Biochemist: The target is the sporulation initiation factor Spo0A domain protein from Lachnospiraceae, and the binder is a 64-residue miniprotein. Everything we discuss is computed, not measured: the structures are models, and each outcome is a prediction resting on a model's score for the interface.
Target sequence: MTDNIYTWTPIDIRLNRRLTLLLNRLEISPKLKGYLYLKCALSLCINDTEYLTGITKKLYPFIAGNYNTSAAAVERAIRTSIDILWHSHARMTYQELTNCFSDERPTNAQFIALLTHTILFL
Starting binder: SIDRYALMEIAKEIVKNAKSEEEAYERLYKRAKEYAKEHGLDEKEVIRALMTIGILQIDYKRNQ

Backbone model:
Amino acid sequence: MTDNIYTWTPIDIRLNRRLTLLLNRLEISPKLKGYLYLKCALSLCINDTEYLTGITKKLYPFIAGNYNTSAAAVERAIRTSIDILWHSHARMTYQELTNCFSDERPTNAQFIALLTHTILFL
Amino acid sequence: SIDRYALMEIAKEIVKNAKSEEEAYERLYKRAKEYAKEHGLDEKEVIRALMTIGILQIDYKRNQ
């Protein structure tokens, strides 16, 4: 598949590549389920910001349905990936990308919202 | 209203049954246009919704 062979190809193919690069820059391991769920969460939120108004009620259940799991498992896996990031040098990469230099670990909702905003408005 | 859970199941079925990623992309795009017409929905919004899920499903299948 090449970028220009399918000019009708949705912008979402290029977005998936950008999200893969972003998650790799943040050193979020693709071996963890949080990688899968974060890529999905960011894709959904970027394409429909209404998911940001309902992280628990809308976003997690939808991701769970997409991957045949539970909303609780989605939440926990995302939290684990963020915890690992926050205790690594990738913390600074996140802070620089989002221009948020708080010393407090972001919640799942804050993390998703800040990265969504960064992608949409930069 | 777009029924995003209906589109999710459509995308999962197409990706499951496609013989190649190329076929999956073609079927997703074609099905989104049909679905929009059948339901009187905006074509661009349905394409965006179905392709978002479909691309995620293709990527998931590739990395299994």
């Amino acid at each position: 598949m090449t970028d220009n062979i399918y000019t009708w190809t949705p912008i979402d193919i290029r977005l998936n590549r950008r999200l893969t690069l972003l998650l790799n820059r943040l050193e979020i391991s693709p071996k963890l389920k949080g990688y899968l769920y974060l890529k999905c969460a960011l894709s959904l939120c970027i394409n429909d910001t209404e998911y940001l108004t309902g992280i628990t009620k809308k976003l997690y259940p939808f991701i769970a349905g997409n991957y045949n799991t539970s909303a609780a498992a989605v939440e926990r896996a995302i939290r684990t990936s963020i915890d690992i990031l926050w205790h690594s040098h990738a913390r600074m990469t996140y802070q620089e990308l989002t221009n948020c230099f708080s010393d407090e670990r972001p919640t799942n909702a804050q993390f998703i919202a800040l990265l969504t905003h960064t992608i949409l408005f930069l | 209203s777009i029924d995003r859970y209906a589109l999710m199941e459509i995308a999962k079925e197409i990706v499951k049954n496609a013989k190649s990623e190329e076929e999956a992309y073609e079927r997703l795009y074609k099905r989104a246009k049909e679905y929009a017409k059948e339901h009187g929905l905006d074509e661009k919004e349905v394409i965006r919704a179905l392709m978002t899920i479909g691309i995620l499903q293709i990527d998931y299948k590739r990395n299994q």
The first round makes two replacements in this parent, R4N in helix 1 and T52H in helix 3. Would the R4N+T52H variant be a stronger or a weaker candidate for binding the target?

Structural biologist: Weaker, by a large predicted margin, so the parent stays. In the parent, the binder's R4 forms a salt bridge with the target's D48 and lies against F62, while T52 hydrogen-bonds to the target's D12 and N47. The model can't place either new side chain reliably. A likely factor is that N4 is short and uncharged, so it offers neither arginine's charge nor its reach. The round can't say how much of the loss belongs to T52H.

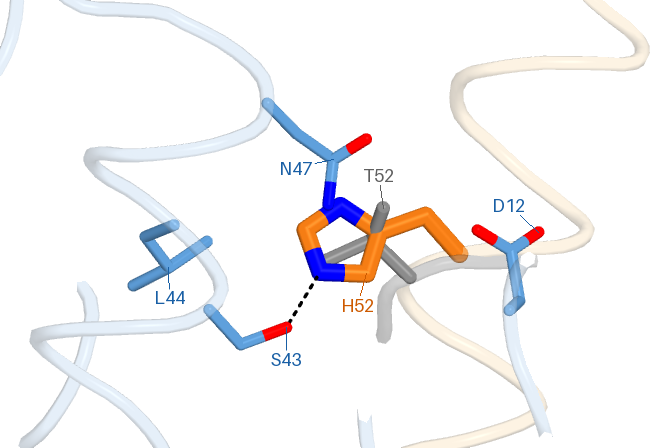
Close-up of T52H, with the old side chain gray, the new one orange and target residues D12, S43, L44 and N47 blue. Throughout, dashed lines are the polar contacts of just the one model drawn; some don't hold up in repeat predictions, and the text doesn't count them.

Biochemist: Next, Y5E and M8Q, both in helix 1. How is binding affected by Y5E+M8Q?

Structural biologist: Negatively, and the predicted drop is large. The parent's Y5 rests on the target's F62 and hydrogen-bonds to that residue's backbone; E5 only grazes F62. Q8 does better on paper: it keeps M8's contacts with F62, G65 and N66 and adds a hydrogen bond to the F62 backbone. My inference is that a charged glutamate is a poor stand-in for an aromatic ring against F62. The parent is unchanged.

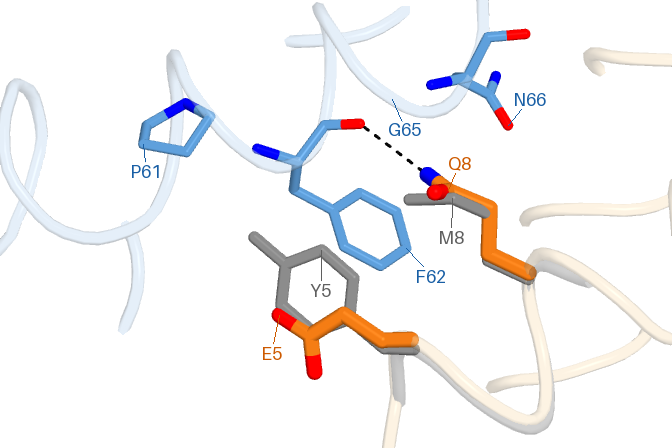
Close-up of M8Q and Y5E, with target residues P61, F62, G65 and N66.

Biochemist: The same position gets a nonpolar side chain in Y5M, joined by T52Y in helix 3. Give me a call on Y5M+T52Y: keep, cut, or indifferent?

Structural biologist: Cut; binding is predicted to worsen greatly. The parent's contacts at stake are Y5 with F62, and T52's hydrogen bonds to D12 and N47. Neither M5 nor Y52 settles into a position the model trusts. Methionine is nonpolar but has no hydroxyl, so it probably can't replace tyrosine's hydrogen bond. What Y52 contributes to the loss stays open.

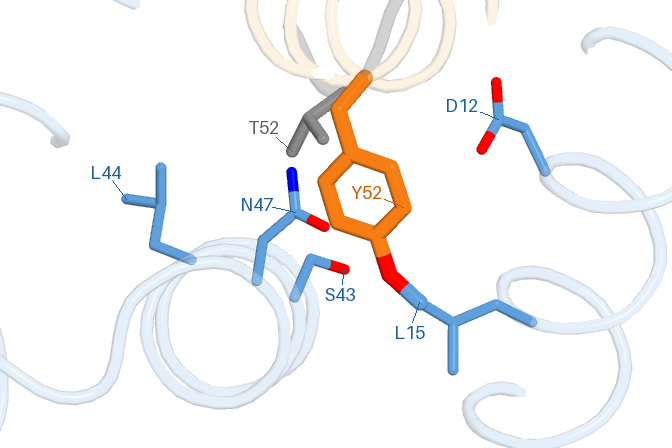
Close-up of T52Y, with target residues D12, L15, S43, L44 and N47.

Biochemist: Y5E comes back, this time with S1K in the loop at the start of the binder. Should S1K+Y5E be considered a gain-of-binding variant?

Structural biologist: No, it is predicted to lose binding, again heavily. Residue 1 has no lasting contact with the target as serine or as lysine. E5 once more just brushes F62, where Y5 had packed and hydrogen-bonded. Further off, the binder's E22 loses a hydrogen bond to the target's Y6, and L56 loses its contact with S43. The likeliest reason is the one given before, a charge where an aromatic ring had been. The parent still stands.

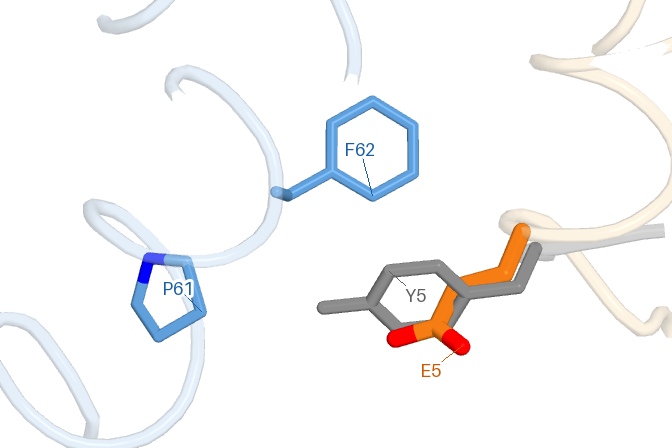
Close-up of Y5E, with target residues P61 and F62.

Biochemist: Now R4E in helix 1 and Q57L in helix 3. Describe the binding consequence of the R4E+Q57L variant.

Structural biologist: Decline, and a steep one by prediction. R4 had its salt bridge to the target's D48, and Q57 hydrogen-bonds to N66, both backbone and side chain. Neither replacement can be positioned with confidence. R4E puts a negative charge where the parent had a positive one facing acidic D48, so repulsion is a fair inference. Q57L also gives up a polar side chain, and the two effects can't be separated.

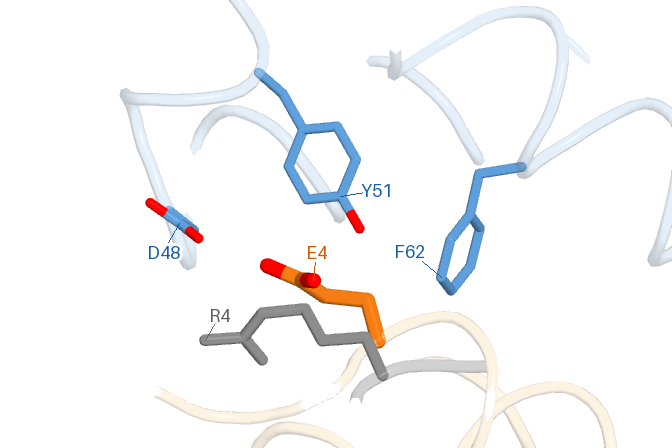
Close-up of R4E, with target residues D48, Y51 and F62.

Biochemist: Y5Q in helix 1 and L56H in helix 3. Would the Y5Q+L56H variant be a stronger or a weaker candidate for binding the target?

Structural biologist: Weaker, it seems, and by a lot. Y5 has its usual partner in F62, and L56 sits against the target's C40 and S43. The model gives no dependable placement for Q5 or H56. Glutamine can hydrogen-bond, but it lacks the aromatic ring, which may be what F62 misses. The parent is kept, with the share due to L56H unknown.

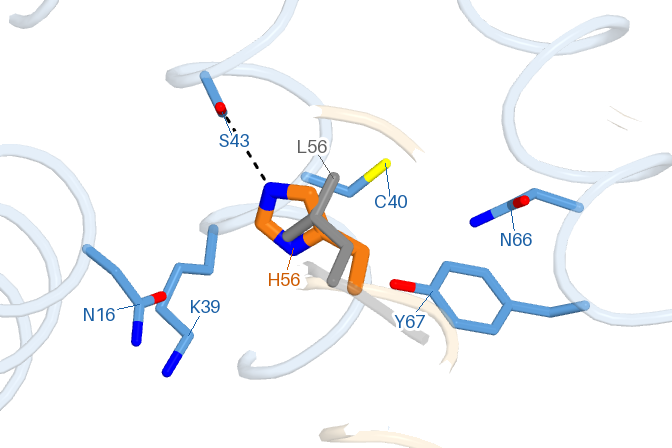
Close-up of L56H, with target residues N16, K39, C40, S43, N66 and Y67.

Biochemist: Two helix 3 replacements, R48Y and Y60W. How is binding affected by R48Y+Y60W?

Structural biologist: Negatively, with a large predicted loss. R48 lies along the target's N47, and Y60 packs against L36 and Y67. Both new aromatics end up without a reliable position, so the contacts give no clear reason. All that can be said is that the pair is unwelcome together.

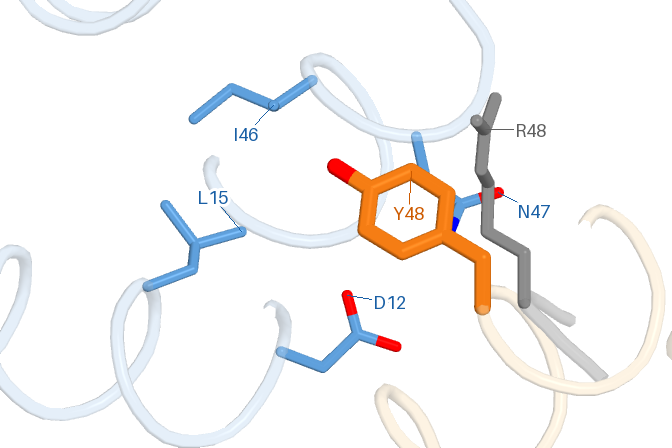
Close-up of R48Y, with target residues D12, L15, I46 and N47.

Biochemist: S1K returns, now with N63L near the end of helix 3. Give me a call on S1K+N63L: keep, cut, or indifferent?

Structural biologist: Keep; binding is predicted to improve, and both replacements go into the new parent. The contacts change little. K1 still has no steady partner, and L63 only skims the target's L36, where N63 had touched nothing. Elsewhere, the binder's Y29 gains a hydrogen bond to the target's W8, and E22 loses its bond to Y6. A nonpolar leucine near L36 is plausible chemistry, but such a faint contact hardly accounts for the gain.

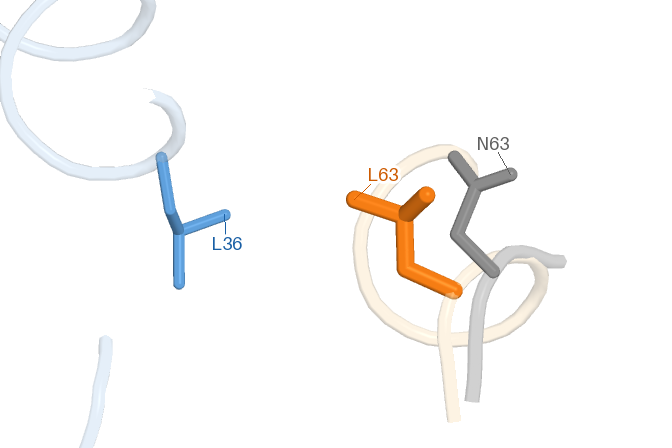
Close-up of N63L, with target residue L36.

Biochemist: From that new parent, Q57S and D59S, both in helix 3. Should Q57S+D59S be considered a gain-of-binding variant?

Structural biologist: No, it is predicted to lose binding badly. The parent's Q57 hydrogen-bonds to N66, and D59 forms a salt bridge with the target's K39. Neither serine is placed with confidence. Serine is short and uncharged, so it presumably can't hold the salt bridge to K39. The parent carries on.

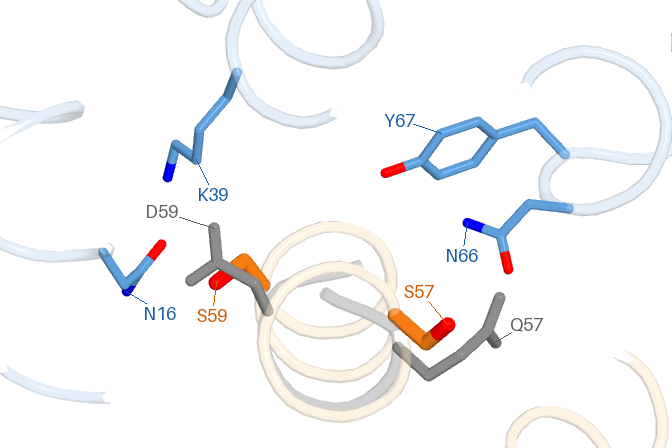
Close-up of Q57S and D59S, with target residues N16, K39, N66 and Y67.

Biochemist: Y29W in helix 2 and R48G in helix 3. Describe the binding consequence of the Y29W+R48G variant.

Structural biologist: Decline, though a plainer one than the steep losses so far. W29 still packs on the target's W8 but drops the hydrogen bond Y29 made there. G48 hardly meets N47, and T52 loses its own hydrogen bond to N47. Glycine has no side chain to lay against N47, which probably matters, though the tryptophan may share the blame.

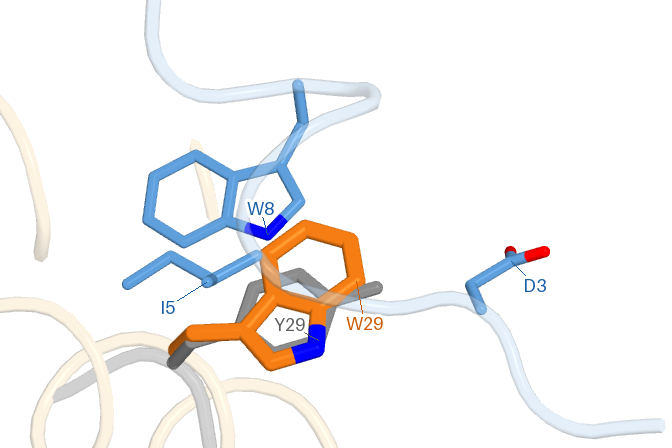
Close-up of Y29W, with target residues D3, I5 and W8.

Biochemist: R4Y in helix 1 and E45D at the start of helix 3. Would the R4Y+E45D variant be a stronger or a weaker candidate for binding the target?

Structural biologist: Neither; it is predicted to be about equivalent, so the parent isn't replaced. Y4 gives up the salt bridge to D48 but spreads over L44, N47, D48, Y51 and F62. Residue 45 has no steady contact before or after. The binder's Y5 adds a hydrogen bond to the K58 backbone and packing on P61, and its M51 reaches D12, while L56 loses S43. A broad aromatic surface seems to make up for the lost charge.

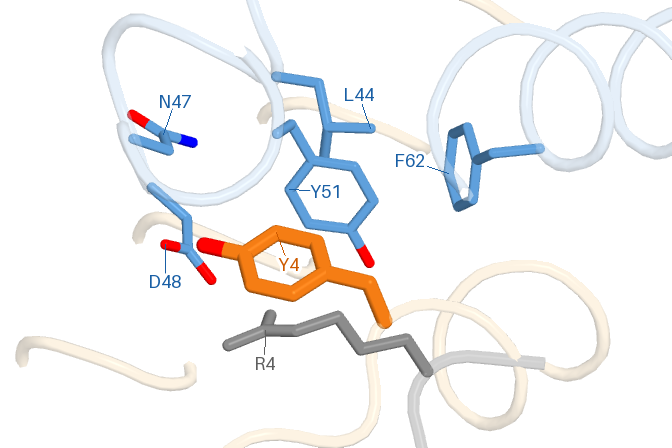
Close-up of R4Y, with target residues L44, N47, D48, Y51 and F62.

Biochemist: R4Y again, on the same parent, now with D59E in helix 3. How is binding affected by R4Y+D59E?

Structural biologist: Positively, by prediction, and both replacements are carried forward. Y4 makes the same broad contacts as in the previous round. E59 keeps the salt bridge to K39 and adds a hydrogen bond to the target's N16. The whole pose shifts: Y5 again gains K58 and P61, Y60 gains a hydrogen bond to the Y67 backbone, Y29 loses its bond to W8, and L56 loses S43. Since R4Y with E45D was flat, D59E may well be helping; its longer acidic side chain could explain the extra reach to N16. No round tests it alone.

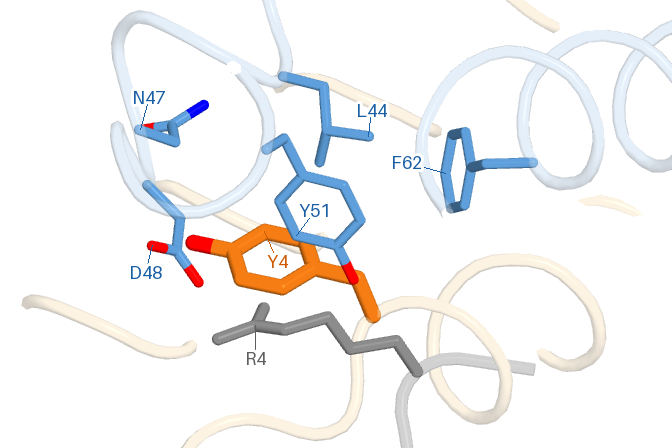
Close-up of R4Y, with target residues L44, N47, D48, Y51 and F62.

Biochemist: On this parent, Y5A in helix 1 and I53F in helix 3. Give me a call on Y5A+I53F: keep, cut, or indifferent?

Structural biologist: Cut; binding is predicted to worsen sharply. Y5 now hydrogen-bonds to the backbones of K58 and F62 and packs on P61 and F62, while I53 also packs on F62. The model has no trustworthy position for A5 or F53. Alanine is too small and nonpolar to supply either kind of contact, a likely part of the loss. I53F can't be judged separately.

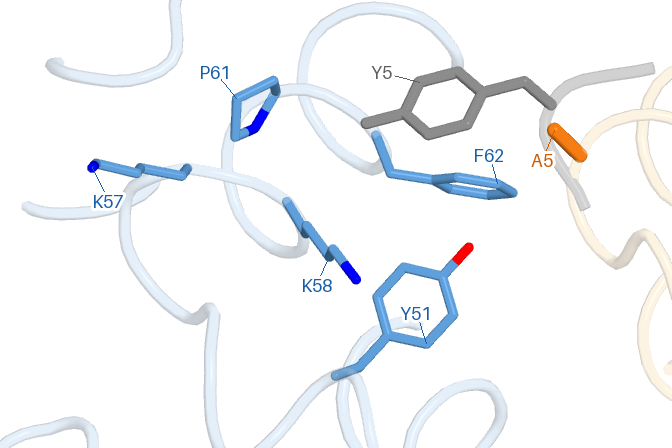
Close-up of Y5A, with target residues Y51, K57, K58, P61 and F62.

Biochemist: Y25R in helix 2 and A49G in helix 3. Should Y25R+A49G be considered a gain-of-binding variant?

Structural biologist: Yes, it is predicted to gain binding, and the pair joins the parent. The contacts would not have suggested it. Y25 packs on the target's I5 and W8, whereas R25 has only a glancing touch on I13. G49 comes lightly near N47, Y4 loses F62, and L63 loses L36. Nothing in that list explains the improvement, so I'd leave the cause open.

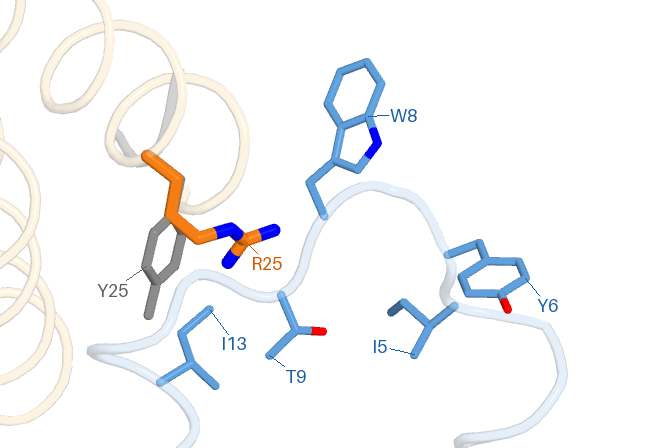
Close-up of Y25R, with target residues I5, Y6, W8, T9 and I13.

Biochemist: M8L in helix 1 and R48M in helix 3. Describe the binding consequence of the M8L+R48M variant.

Structural biologist: Decline, in the prediction, so the parent holds. L8 keeps all of M8's partners: F62, G65 and N66. M48 stays packed on the target's I11 and N47 but loses the hydrogen bond R48 makes to N47. Methionine's side chain can't make that bond, which is a reasonable suspect. Nearby, L63 regains L36 as Y60 loses it.

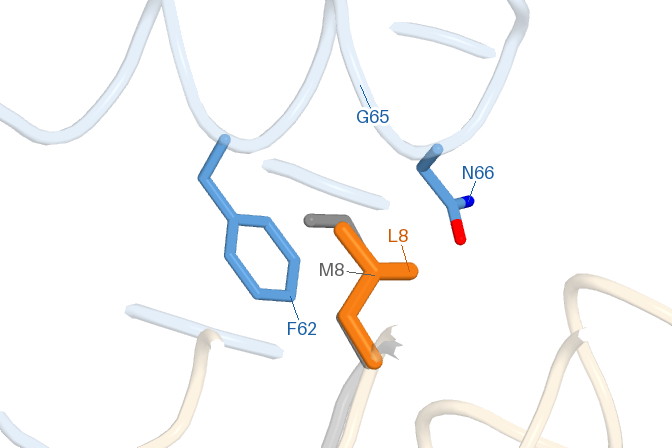
Close-up of M8L, with target residues F62, G65 and N66.

Biochemist: K1E in the opening loop and L56M in helix 3. Would the K1E+L56M variant be a stronger or a weaker candidate for binding the target?

Structural biologist: Weaker, it seems. In this parent K1 has found partners, forming salt bridges with the target's D48 and E50, and E1 has none. M56 moves from K39 and C40 to C40 and S43. L63 gains L36, while T52 loses S43 and Y60 loses L36. Turning a positive charge negative beside two acidic residues is the probable problem, though L56M could add to it. The parent is retained.

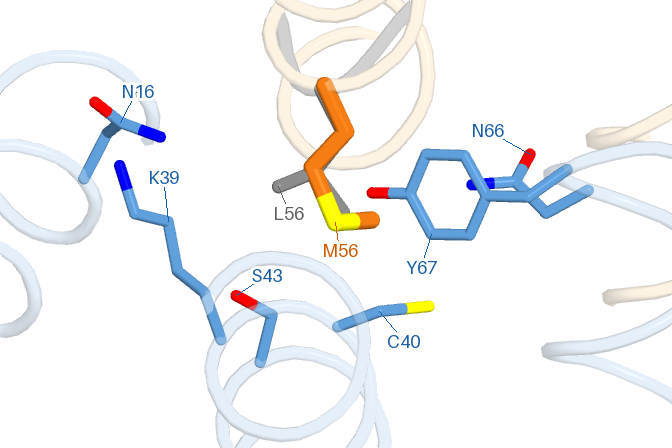
Close-up of L56M, with target residues N16, K39, C40, S43, N66 and Y67.

Biochemist: T52S and Q57M, both in helix 3. How is binding affected by T52S+Q57M?

Structural biologist: Negatively, according to the model. S52 trades T52's packing on S43 for hydrogen bonds to S43 and N47, which looks like no sacrifice. M57 packs on N66 but loses both of Q57's hydrogen bonds there, and Y60 drops its bond to the Y67 backbone. Methionine can't replace glutamine's polar group, so that is the likelier source of the loss. The parent remains.

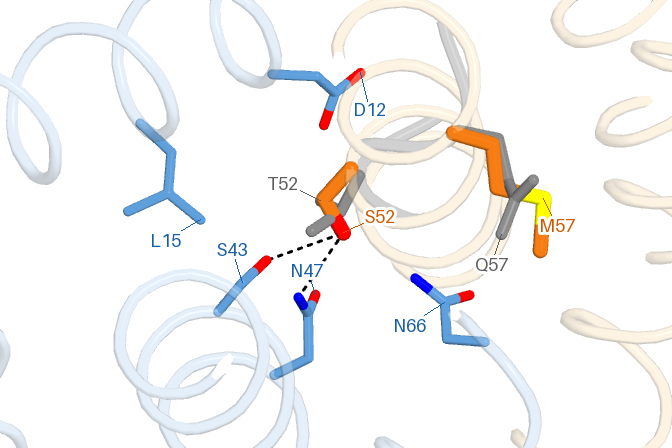
Close-up of T52S and Q57M, with target residues D12, L15, S43, N47 and N66.

Biochemist: Q57M once more, with E59H alongside it in helix 3. Give me a call on Q57M+E59H: keep, cut, or indifferent?

Structural biologist: Cut; binding is predicted to worsen greatly. Q57's bonds to N66 are at stake again, together with E59's hydrogen bond to N16 and salt bridge to K39. Neither new side chain gets a dependable position. Histidine lacks the negative charge that pairs with K39, which probably hurts.

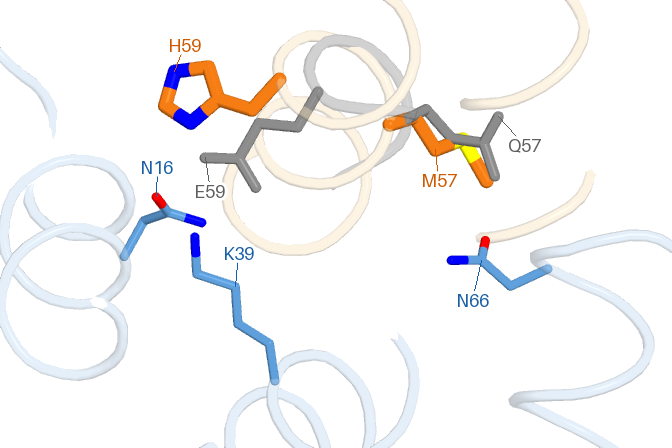
Close-up of E59H and Q57M, with the variant laid onto the earlier design's pose and target residues N16, K39 and N66.

Biochemist: So which design stands at the end?

Structural biologist: The parent set by Y25R+A49G. It differs from the start by S1K, R4Y, Y25R, A49G, D59E and N63L, and is predicted to be far better than the starting binder.
Final design: KIDYYALMEIAKEIVKNAKSEEEARERLYKRAKEYAKEHGLDEKEVIRGLMTIGILQIEYKRLQ

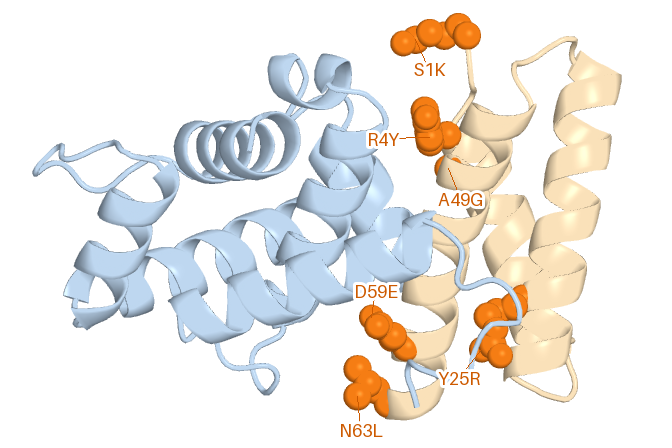
The whole final complex, with the target pale blue, the binder pale orange, and the side chains that differ from the start shown as orange spheres.

Biochemist: What does this target want from a binder, then?

Structural biologist: The predictions favor a tyrosine at position 5, aromatic and able to hydrogen-bond, against P61, F62 and the K58 backbone. Glutamate, methionine, glutamine and alanine all came with large losses there, always with a partner replacement. Beside it, M8 covers F62, G65 and N66, and I53 also meets F62.

Biochemist: And the polar positions?

Structural biologist: Keep glutamine at 57 for N66; leucine, serine and methionine all sat in losing pairs. Keep an acid at 59 for K39, with glutamate perhaps better than aspartate. Arginine at 48 suits N47, since tyrosine, glycine and methionine each accompanied a loss. T52 is best left alone, though T52S may be harmless.

Biochemist: What about the acidic patch around D48 and E50?

Structural biologist: Lysine at position 1 fits it, and position 4 accepts arginine or a broad tyrosine. Avoid a negative charge at either. Keep L56 and Y60 nonpolar or aromatic as they are, since their replacements appeared only in losing pairs. The benefits of Y25R, A49G and N63L remain unexplained, so treat them as observations about this model, not rules.